# Side-chain replacements in a minibinder against a PACMAD clade beta-1,3-N-acetylglucosaminyltransferase family protein

Target sequence: METLKMVKNIALLLLLFSNSNPGNAAGACSLSDLAVTQAAVPSKANVYAVTVENRCICTQANVKLACDGFSSSVAVDPGVLSVDGKLCTLNGGRPIGMGPEYAVKFSYASPSQFAFKPVSSSIACS

Starting binder sequence: SEEARRREIRWLAEDLDRAIDILAAYILEYIESGGKNAPEIIAKIRRERAVGQNILHQIIRLLQ

Predicted structure:
């Protein structure tokens, strides 16, 4: 039996047999727990790498970001970011789990930097 | 709608699979390190366990 398979079985058991996380810790979760950060790509003018991270234990789904007037000279995967009027749908509406391992990342190219401020989401606390 | 509920369960199942893989990777990191940096790795394990449990509980609720 492979070591990875054994460790995956241990991980599954840890998820199945614990009551350590009651939903009450999630009552403070809000849209502001979606952190949007971006950085200019040093090797490319007008290119920005964006990371959207959920910092709450509750998942956030159907995330909409403000992106009025957004355009990019480099295509952005529409399953990651797609324009819906003055809003952009992030991650195709799929849930975003807590932490950097679930963060949604994309890059765009524009003379103007866009803030992508979160507008709405569906917060699910177990 | 029933179709929306099934789609939500499928999306959550994909996230649960990811949570299992991430948790397993942290556990393996702990084993392979011989316990070095144990407090940091254990914190990652505890956090990802909570993430996975939240996803699992959502799936269970939708199946009820």
């Amino acid at each position: 039996m492979e070591t990875l398979k054994m460790v995956k079985n241990i991980a599954l058991l840890l998820l199945l047999f614990s009551n350590s996380n009651p939903g009450n810790a999630a009552g403070a979760c809000s849209l502001s727990d979606l952190a949007v950060t971006q950085a200019a790509v040093p090797s490319k003018a007008n290119v920005y790498a964006v990371t959207v991270e959920n910092r709450c234990i509750c998942t956030q789904a159907n995330v909409k970001l403000a992106c009025d007037g957004f355009s990019s000279s480099v295509a952005v995967d529409p399953g990651v970011l797609s324009v819906d009027g003055k809003l952009c749908t992030l991650n195709g509406g799929r849930p975003i789990g807590m932490g950097p391992e679930y963060a949604v990342k994309f890059s765009y190219a524009s003379p103007s930097q866009f803030a992508f401020k979160p507008v709405s989401s569906s917060i699910a606390c177990s | 709608s029933e179709e929306a509920r099934r789609r939500e369960i499928r999306w959550l199942a994909e996230d649960l699979d990811r949570a299992i893989d991430i948790l397993a990777a942290y556990i393996l990191e702990y084993i392979e390190s011989g316990g070095k940096n144990a407090p940091e790795i254990i914190a990652k394990i505890r956090r990802e366990r909570a993430v996975g449990q939240n996803i699992l509980h959502q799936i269970i609720r939708l199946l009820q």

All structures and all effects on binding were inferred from computational predictions rather than measured.

## Valine in place of Ala24

Valine in place of Ala24, in the binder's first helix, was predicted to be neutral. Like alanine, it rested against target Val7 and Lys8. Binder Ile20 gained hydrophobic contacts while binder Asp21 lost its salt bridge to target Lys8, changes that may have cancelled. The starting design remained the incumbent, the best design so far.

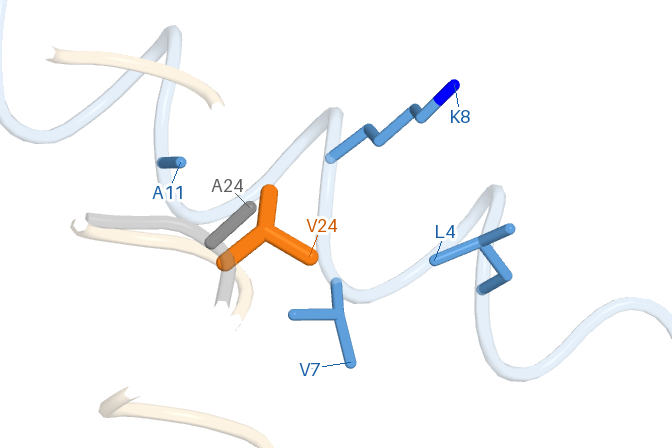
Valine in place of Ala24 near target Val7 and Lys8, with the old side chain gray, the new one orange and target residues blue. Dashes in these pictures mark polar contacts in a single prediction; the text counts only contacts that most of the models share.

## Isoleucine in place of Arg47 and threonine in place of Ala50

These second-helix replacements together left predicted affinity essentially unchanged and were not retained. Isoleucine lay against target Met98, as arginine had, and threonine preserved alanine's contact with target Ile57. Nonpolar contact, rather than charge, seemed to be what Arg47 supplied.

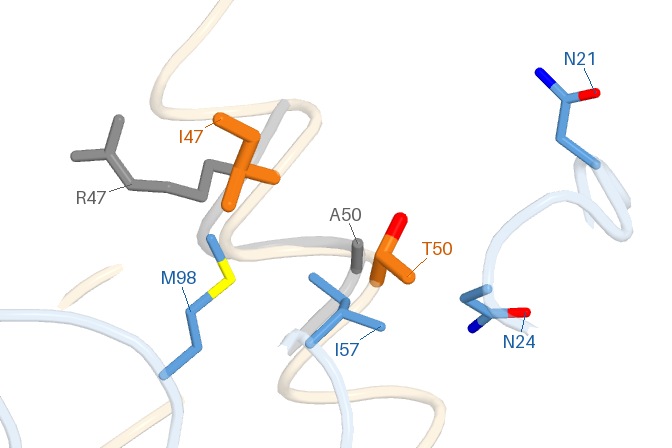
Isoleucine in place of Arg47 and threonine in place of Ala50, with target Ile57 and Met98.

## Asparagine in place of Leu56

Asparagine in place of Leu56, in the second helix, was predicted to impair binding severely. Both side chains only grazed target Leu15 and Leu16, so direct contacts did not explain the loss. Leucine may have supported the helix, which asparagine does poorly.

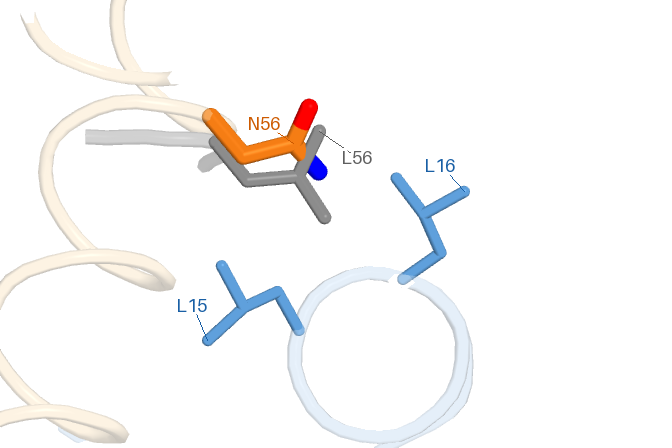
Asparagine in place of Leu56, beside target Leu15 and Leu16.

## Isoleucine in place of Leu56

With isoleucine at the same position, predicted affinity was lower. It made firmer contact with target Leu15, although binder Asn54 parted from target Ser126. Hydrophobicity alone was apparently insufficient, perhaps because a beta-branched residue suits a helix less well. Leucine stayed.

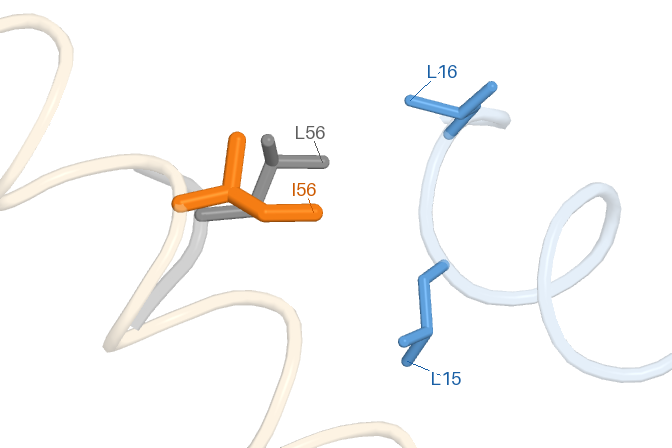
Isoleucine in place of Leu56, beside target Leu15 and Leu16.

## Tyrosine in place of Leu28

Tyrosine in place of Leu28, in the first helix, made no appreciable difference to predicted binding. Leucine had brushed target Thr3 and Val7, whereas the larger ring lay against Thr3. This peripheral contact appeared to add little, and the incumbent stood.

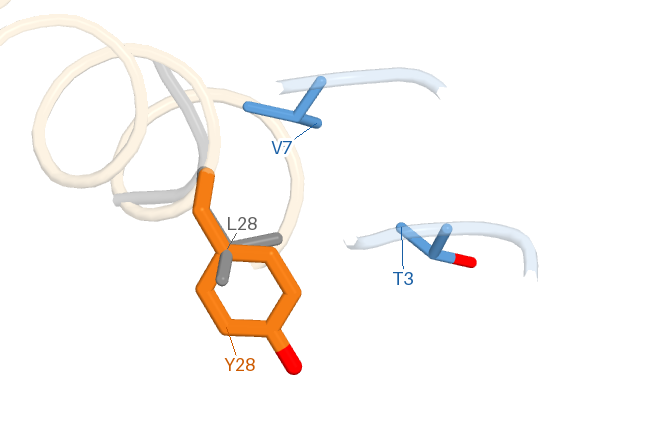
Tyrosine in place of Leu28, with target Thr3 and Val7.

## Isoleucine in place of Asp15 and tyrosine in place of Arg49

This pair, one on each helix, was predicted to improve binding, and the variant became the incumbent. Aspartate had scarcely reached target Pro95 and Tyr102; isoleucine settled against both rings, a plausible home for a nonpolar group. Tyrosine kept arginine's contacts with target Leu14 and Leu15, including the hydrogen bond to the Leu14 backbone, and added packing and a hydrogen bond with target Ser18. Neither replacement could be credited alone.

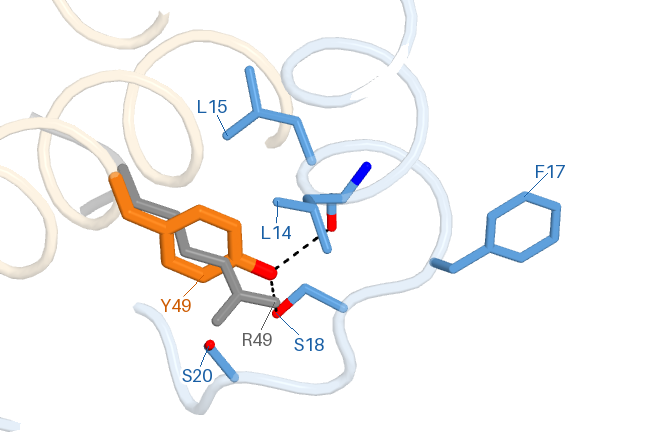
Tyrosine in place of Arg49, with target Leu14, Leu15 and Ser18.

## Histidine in place of Ile15 and tryptophan in place of His57

The variant with both replacements was far less likely to bind, by the model, and was discarded. Binder Ile15 had contacted target Pro95 and Tyr102, and binder His57 target Pro22 and Ser126. No reliable complex emerged, leaving added polarity at 15 and bulk at 57 as possible causes.

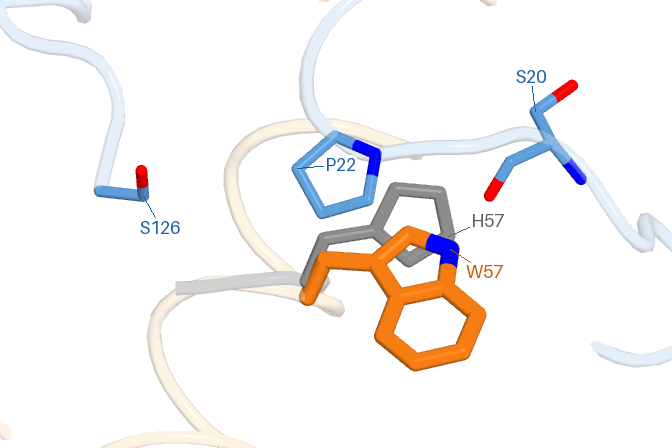
Tryptophan in place of His57, with target Ser20, Pro22 and Ser126.

## Asparagine in place of Asp21 and methionine in place of Ile22

Together these first-helix replacements were predicted to diminish binding, and neither was kept. Aspartate's salt bridge to target Lys8 became a hydrogen bond, while methionine retained isoleucine's contacts with target Glu101 and Tyr102. Binder Tyr26 and Gln53 also lost hydrogen bonds. Weakened polar interactions may have been responsible, although methionine's share was unresolved.

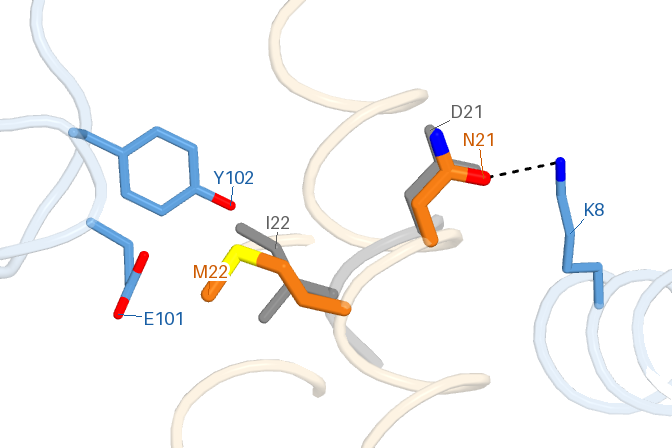
Asparagine in place of Asp21 and methionine in place of Ile22, with target Lys8, Glu101 and Tyr102.

## Leucine in place of Ile27 and tyrosine in place of Asn54

Predicted affinity fell sharply with this pair, so the incumbent stood. Binder Ile27 had touched target Val7, and binder Asn54 target Ile57 and Ser126. The variant's placement was too uncertain to interpret, but crowding by tyrosine seemed likelier than harm from the conservative leucine.

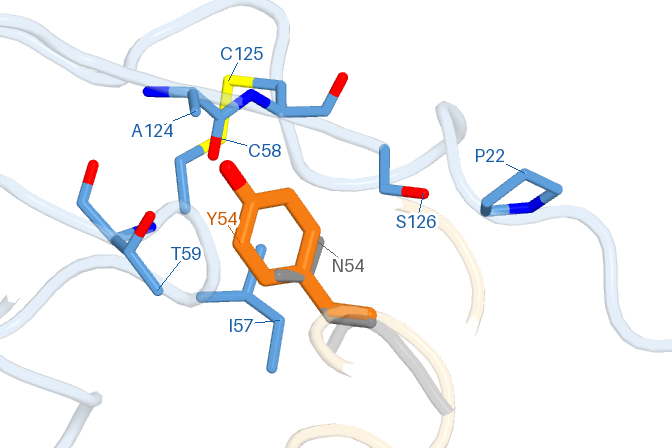
Tyrosine in place of Asn54, laid onto the earlier design's pose, near target Ile57, Cys125 and Ser126.

## Arginine in place of Ile22 and isoleucine in place of Asn54

This combination was predicted to be strongly deleterious and was dropped. No dependable binding arrangement was found. Arginine might have disturbed isoleucine's fit against target Glu101 and Tyr102, or position 54 might have needed a small polar residue beside target Ser126.

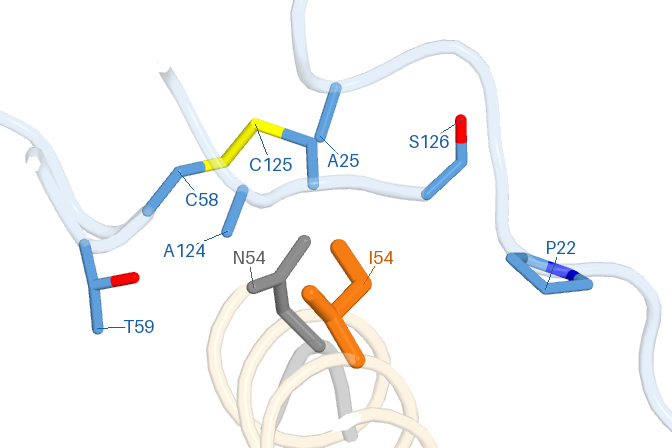
Isoleucine in place of Asn54, near target Thr59, Cys125 and Ser126.

## Proline in place of Val51 and aspartate in place of Leu56

The model made this variant much less likely to bind, and it was set aside without a credible docked position. Valine had rested on target Met98 and Tyr102, and leucine on target Leu16. Proline interrupts helical hydrogen bonding, and aspartate put charge at a hydrophobic contact; either could have sufficed.

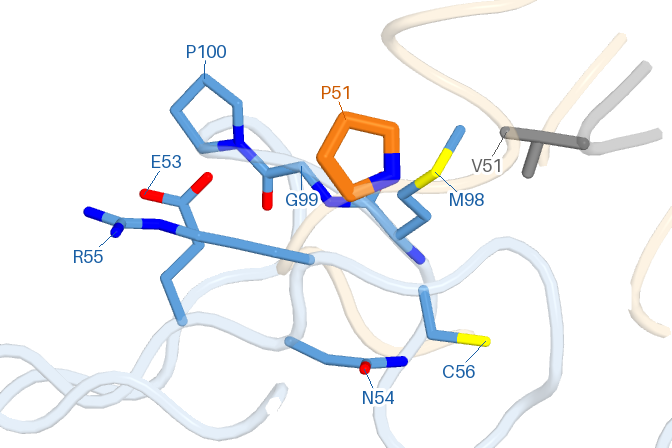
Proline in place of Val51, laid onto the earlier design's pose, near target Met98, Gly99 and Pro100.

## Lysine in place of Glu48 and arginine in place of Leu56

These second-helix replacements were predicted to impair binding greatly and were rejected. Lysine turned an unfavorable pairing with target Glu101 into a salt bridge, but gave up glutamate's packing and hydrogen bond with target Tyr102. Binder Ile22 and Val51 also left that ring. Arginine traded contact with target Leu16 for a hydrogen bond to the target Leu15 backbone. The new polar bonds apparently could not compensate for losing Tyr102, Leu56 or both.

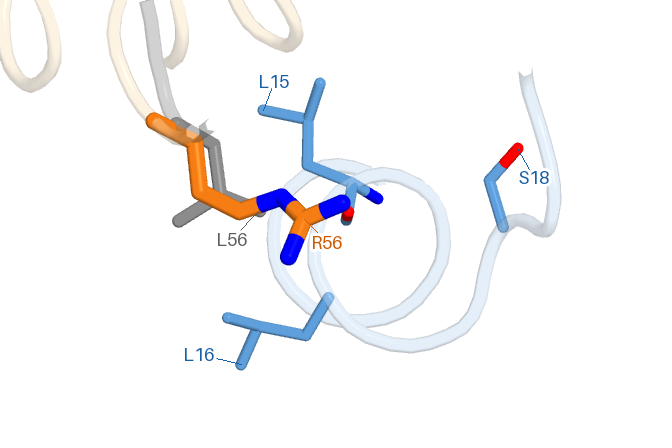
Arginine in place of Leu56, with target Leu15, Leu16 and Ser18.

## Leucine in place of Tyr49

Leucine in place of Tyr49 was predicted to be neutral, and tyrosine was retained. Leucine still covered target Leu14, Leu15 and Ser18 but lacked tyrosine's hydrogen bonds. Those bonds seemed dispensable, although binder Gln53 gained one to the target Ser18 backbone.

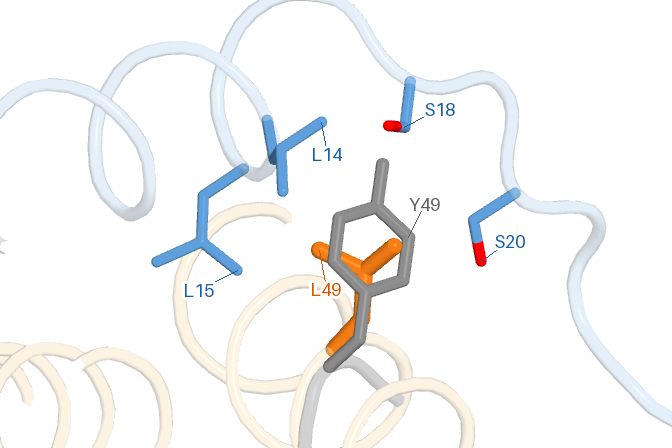
Leucine in place of Tyr49, with target Leu14, Leu15 and Ser18.

## Leucine in place of Ile15

Leucine in place of binder Ile15 was predicted to boost binding, making this variant the incumbent. Both isomers contacted target Pro95 and Tyr102. Elsewhere, binder Val51 regained target Ile57, binder Asn54 hydrogen-bonded to the target Cys125 backbone, and binder Leu56 drew away from target Leu16. Leucine's shape or greater helix propensity may have seated the binder better.

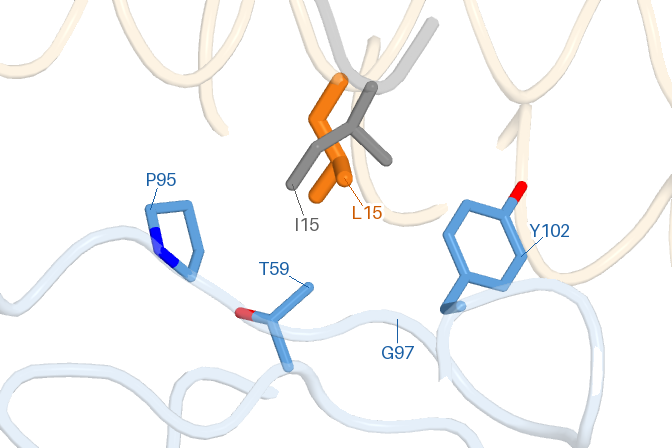
Leucine in place of Ile15, with target Pro95, Gly97 and Tyr102.

## Glutamine in place of Leu12

With glutamine in place of Leu12 in the binder's first helix, predicted affinity was far lower, and the incumbent stood. No trustworthy complex was obtained. Leucine's marginal contact with target Pro95 could hardly explain this; it may instead have stabilized the binder's own fold.

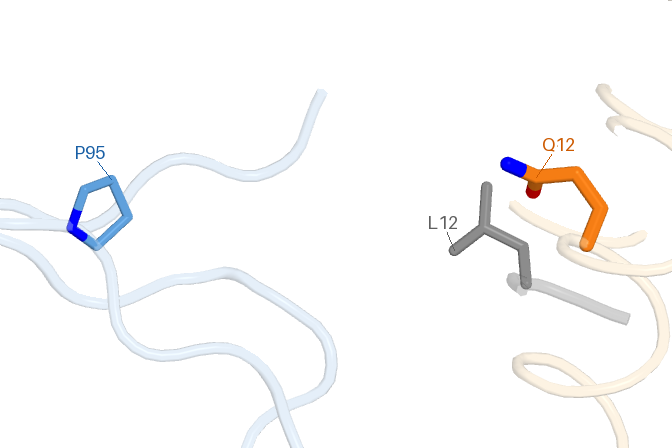
Glutamine in place of binder Leu12, near target Pro95.

## Glutamate in place of Ala24 and isoleucine in place of Leu28

This pair had little effect on predicted binding and was not adopted. Glutamate lay against target Val7 and Lys8, as alanine had, without forming a salt bridge. Isoleucine met target Leu4, which leucine had only skimmed. Both positions again appeared permissive.

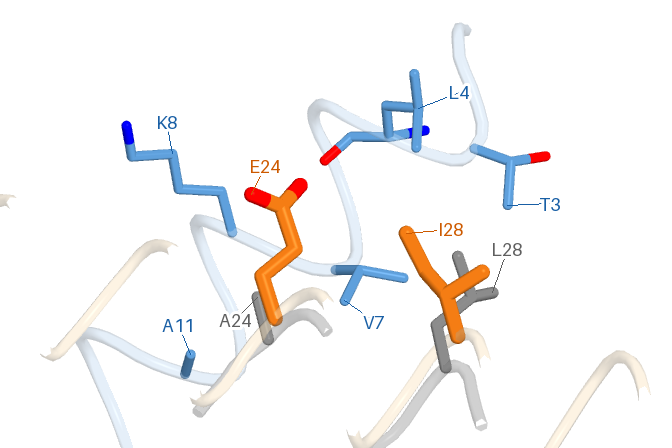
Glutamate in place of Ala24 and isoleucine in place of Leu28, with target Leu4, Val7 and Lys8.

## Valine in place of Ile20

Valine in place of Ile20, in the first helix, was predicted neither to improve nor to impair binding, leaving the incumbent unchanged. Both residues only lightly touched target Lys8, Ala11, Leu12 and Leu15, which probably made the shortening harmless.

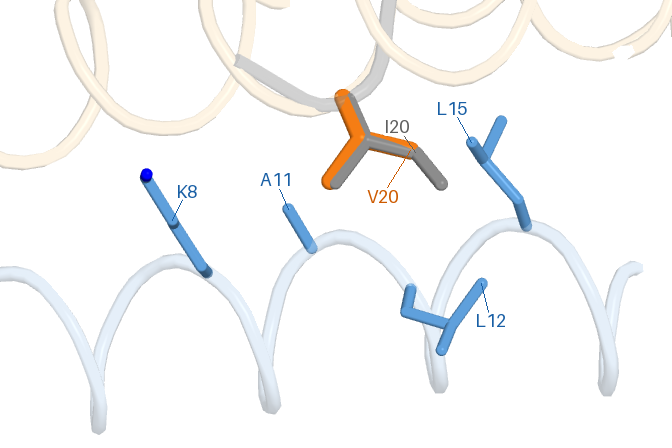
Valine in place of Ile20, with target Lys8, Ala11, Leu12 and Leu15.

## The resulting design and the target's preferences

The best design carried leucine in place of Asp15 and tyrosine in place of Arg49. Its interface was confidently modelled, and its predicted affinity was far higher than the starting design's.

Final binder sequence: SEEARRREIRWLAELLDRAIDILAAYILEYIESGGKNAPEIIAKIRREYAVGQNILHQIIRLLQ

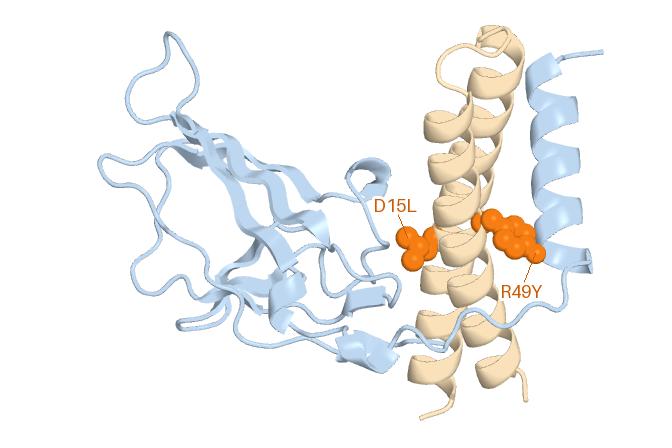
The whole final complex, with the target pale blue, the binder pale orange and side chains that differ from the start as orange spheres.

The predictions favored nonpolar coverage of target Pro95, Met98 and Tyr102. Leucine was the best residue tried at binder position 15, with binder Trp11, Arg18, Ile22, Glu48 and Val51 completing that patch. Against the target's helix, they favored a sizeable hydrophobic residue at 49, tyrosine or leucine, and, less certainly, an acid at 21 facing target Lys8. Near the target's C-terminus, polar binder residues Asn54, Gln58 and Arg61 supplied hydrogen bonds to its backbone.

Binder positions 20, 24, 28, 47 and 50 tolerated the replacements tried without predicted gain. The predictions favored keeping binder Leu12 and Leu56 despite their sparse target contacts, and avoiding polar residues at either. On the weaker evidence of paired replacements, they also argued against proline at 51, bulky or hydrophobic residues at 54, and exchanging contact with target Tyr102 for a salt bridge.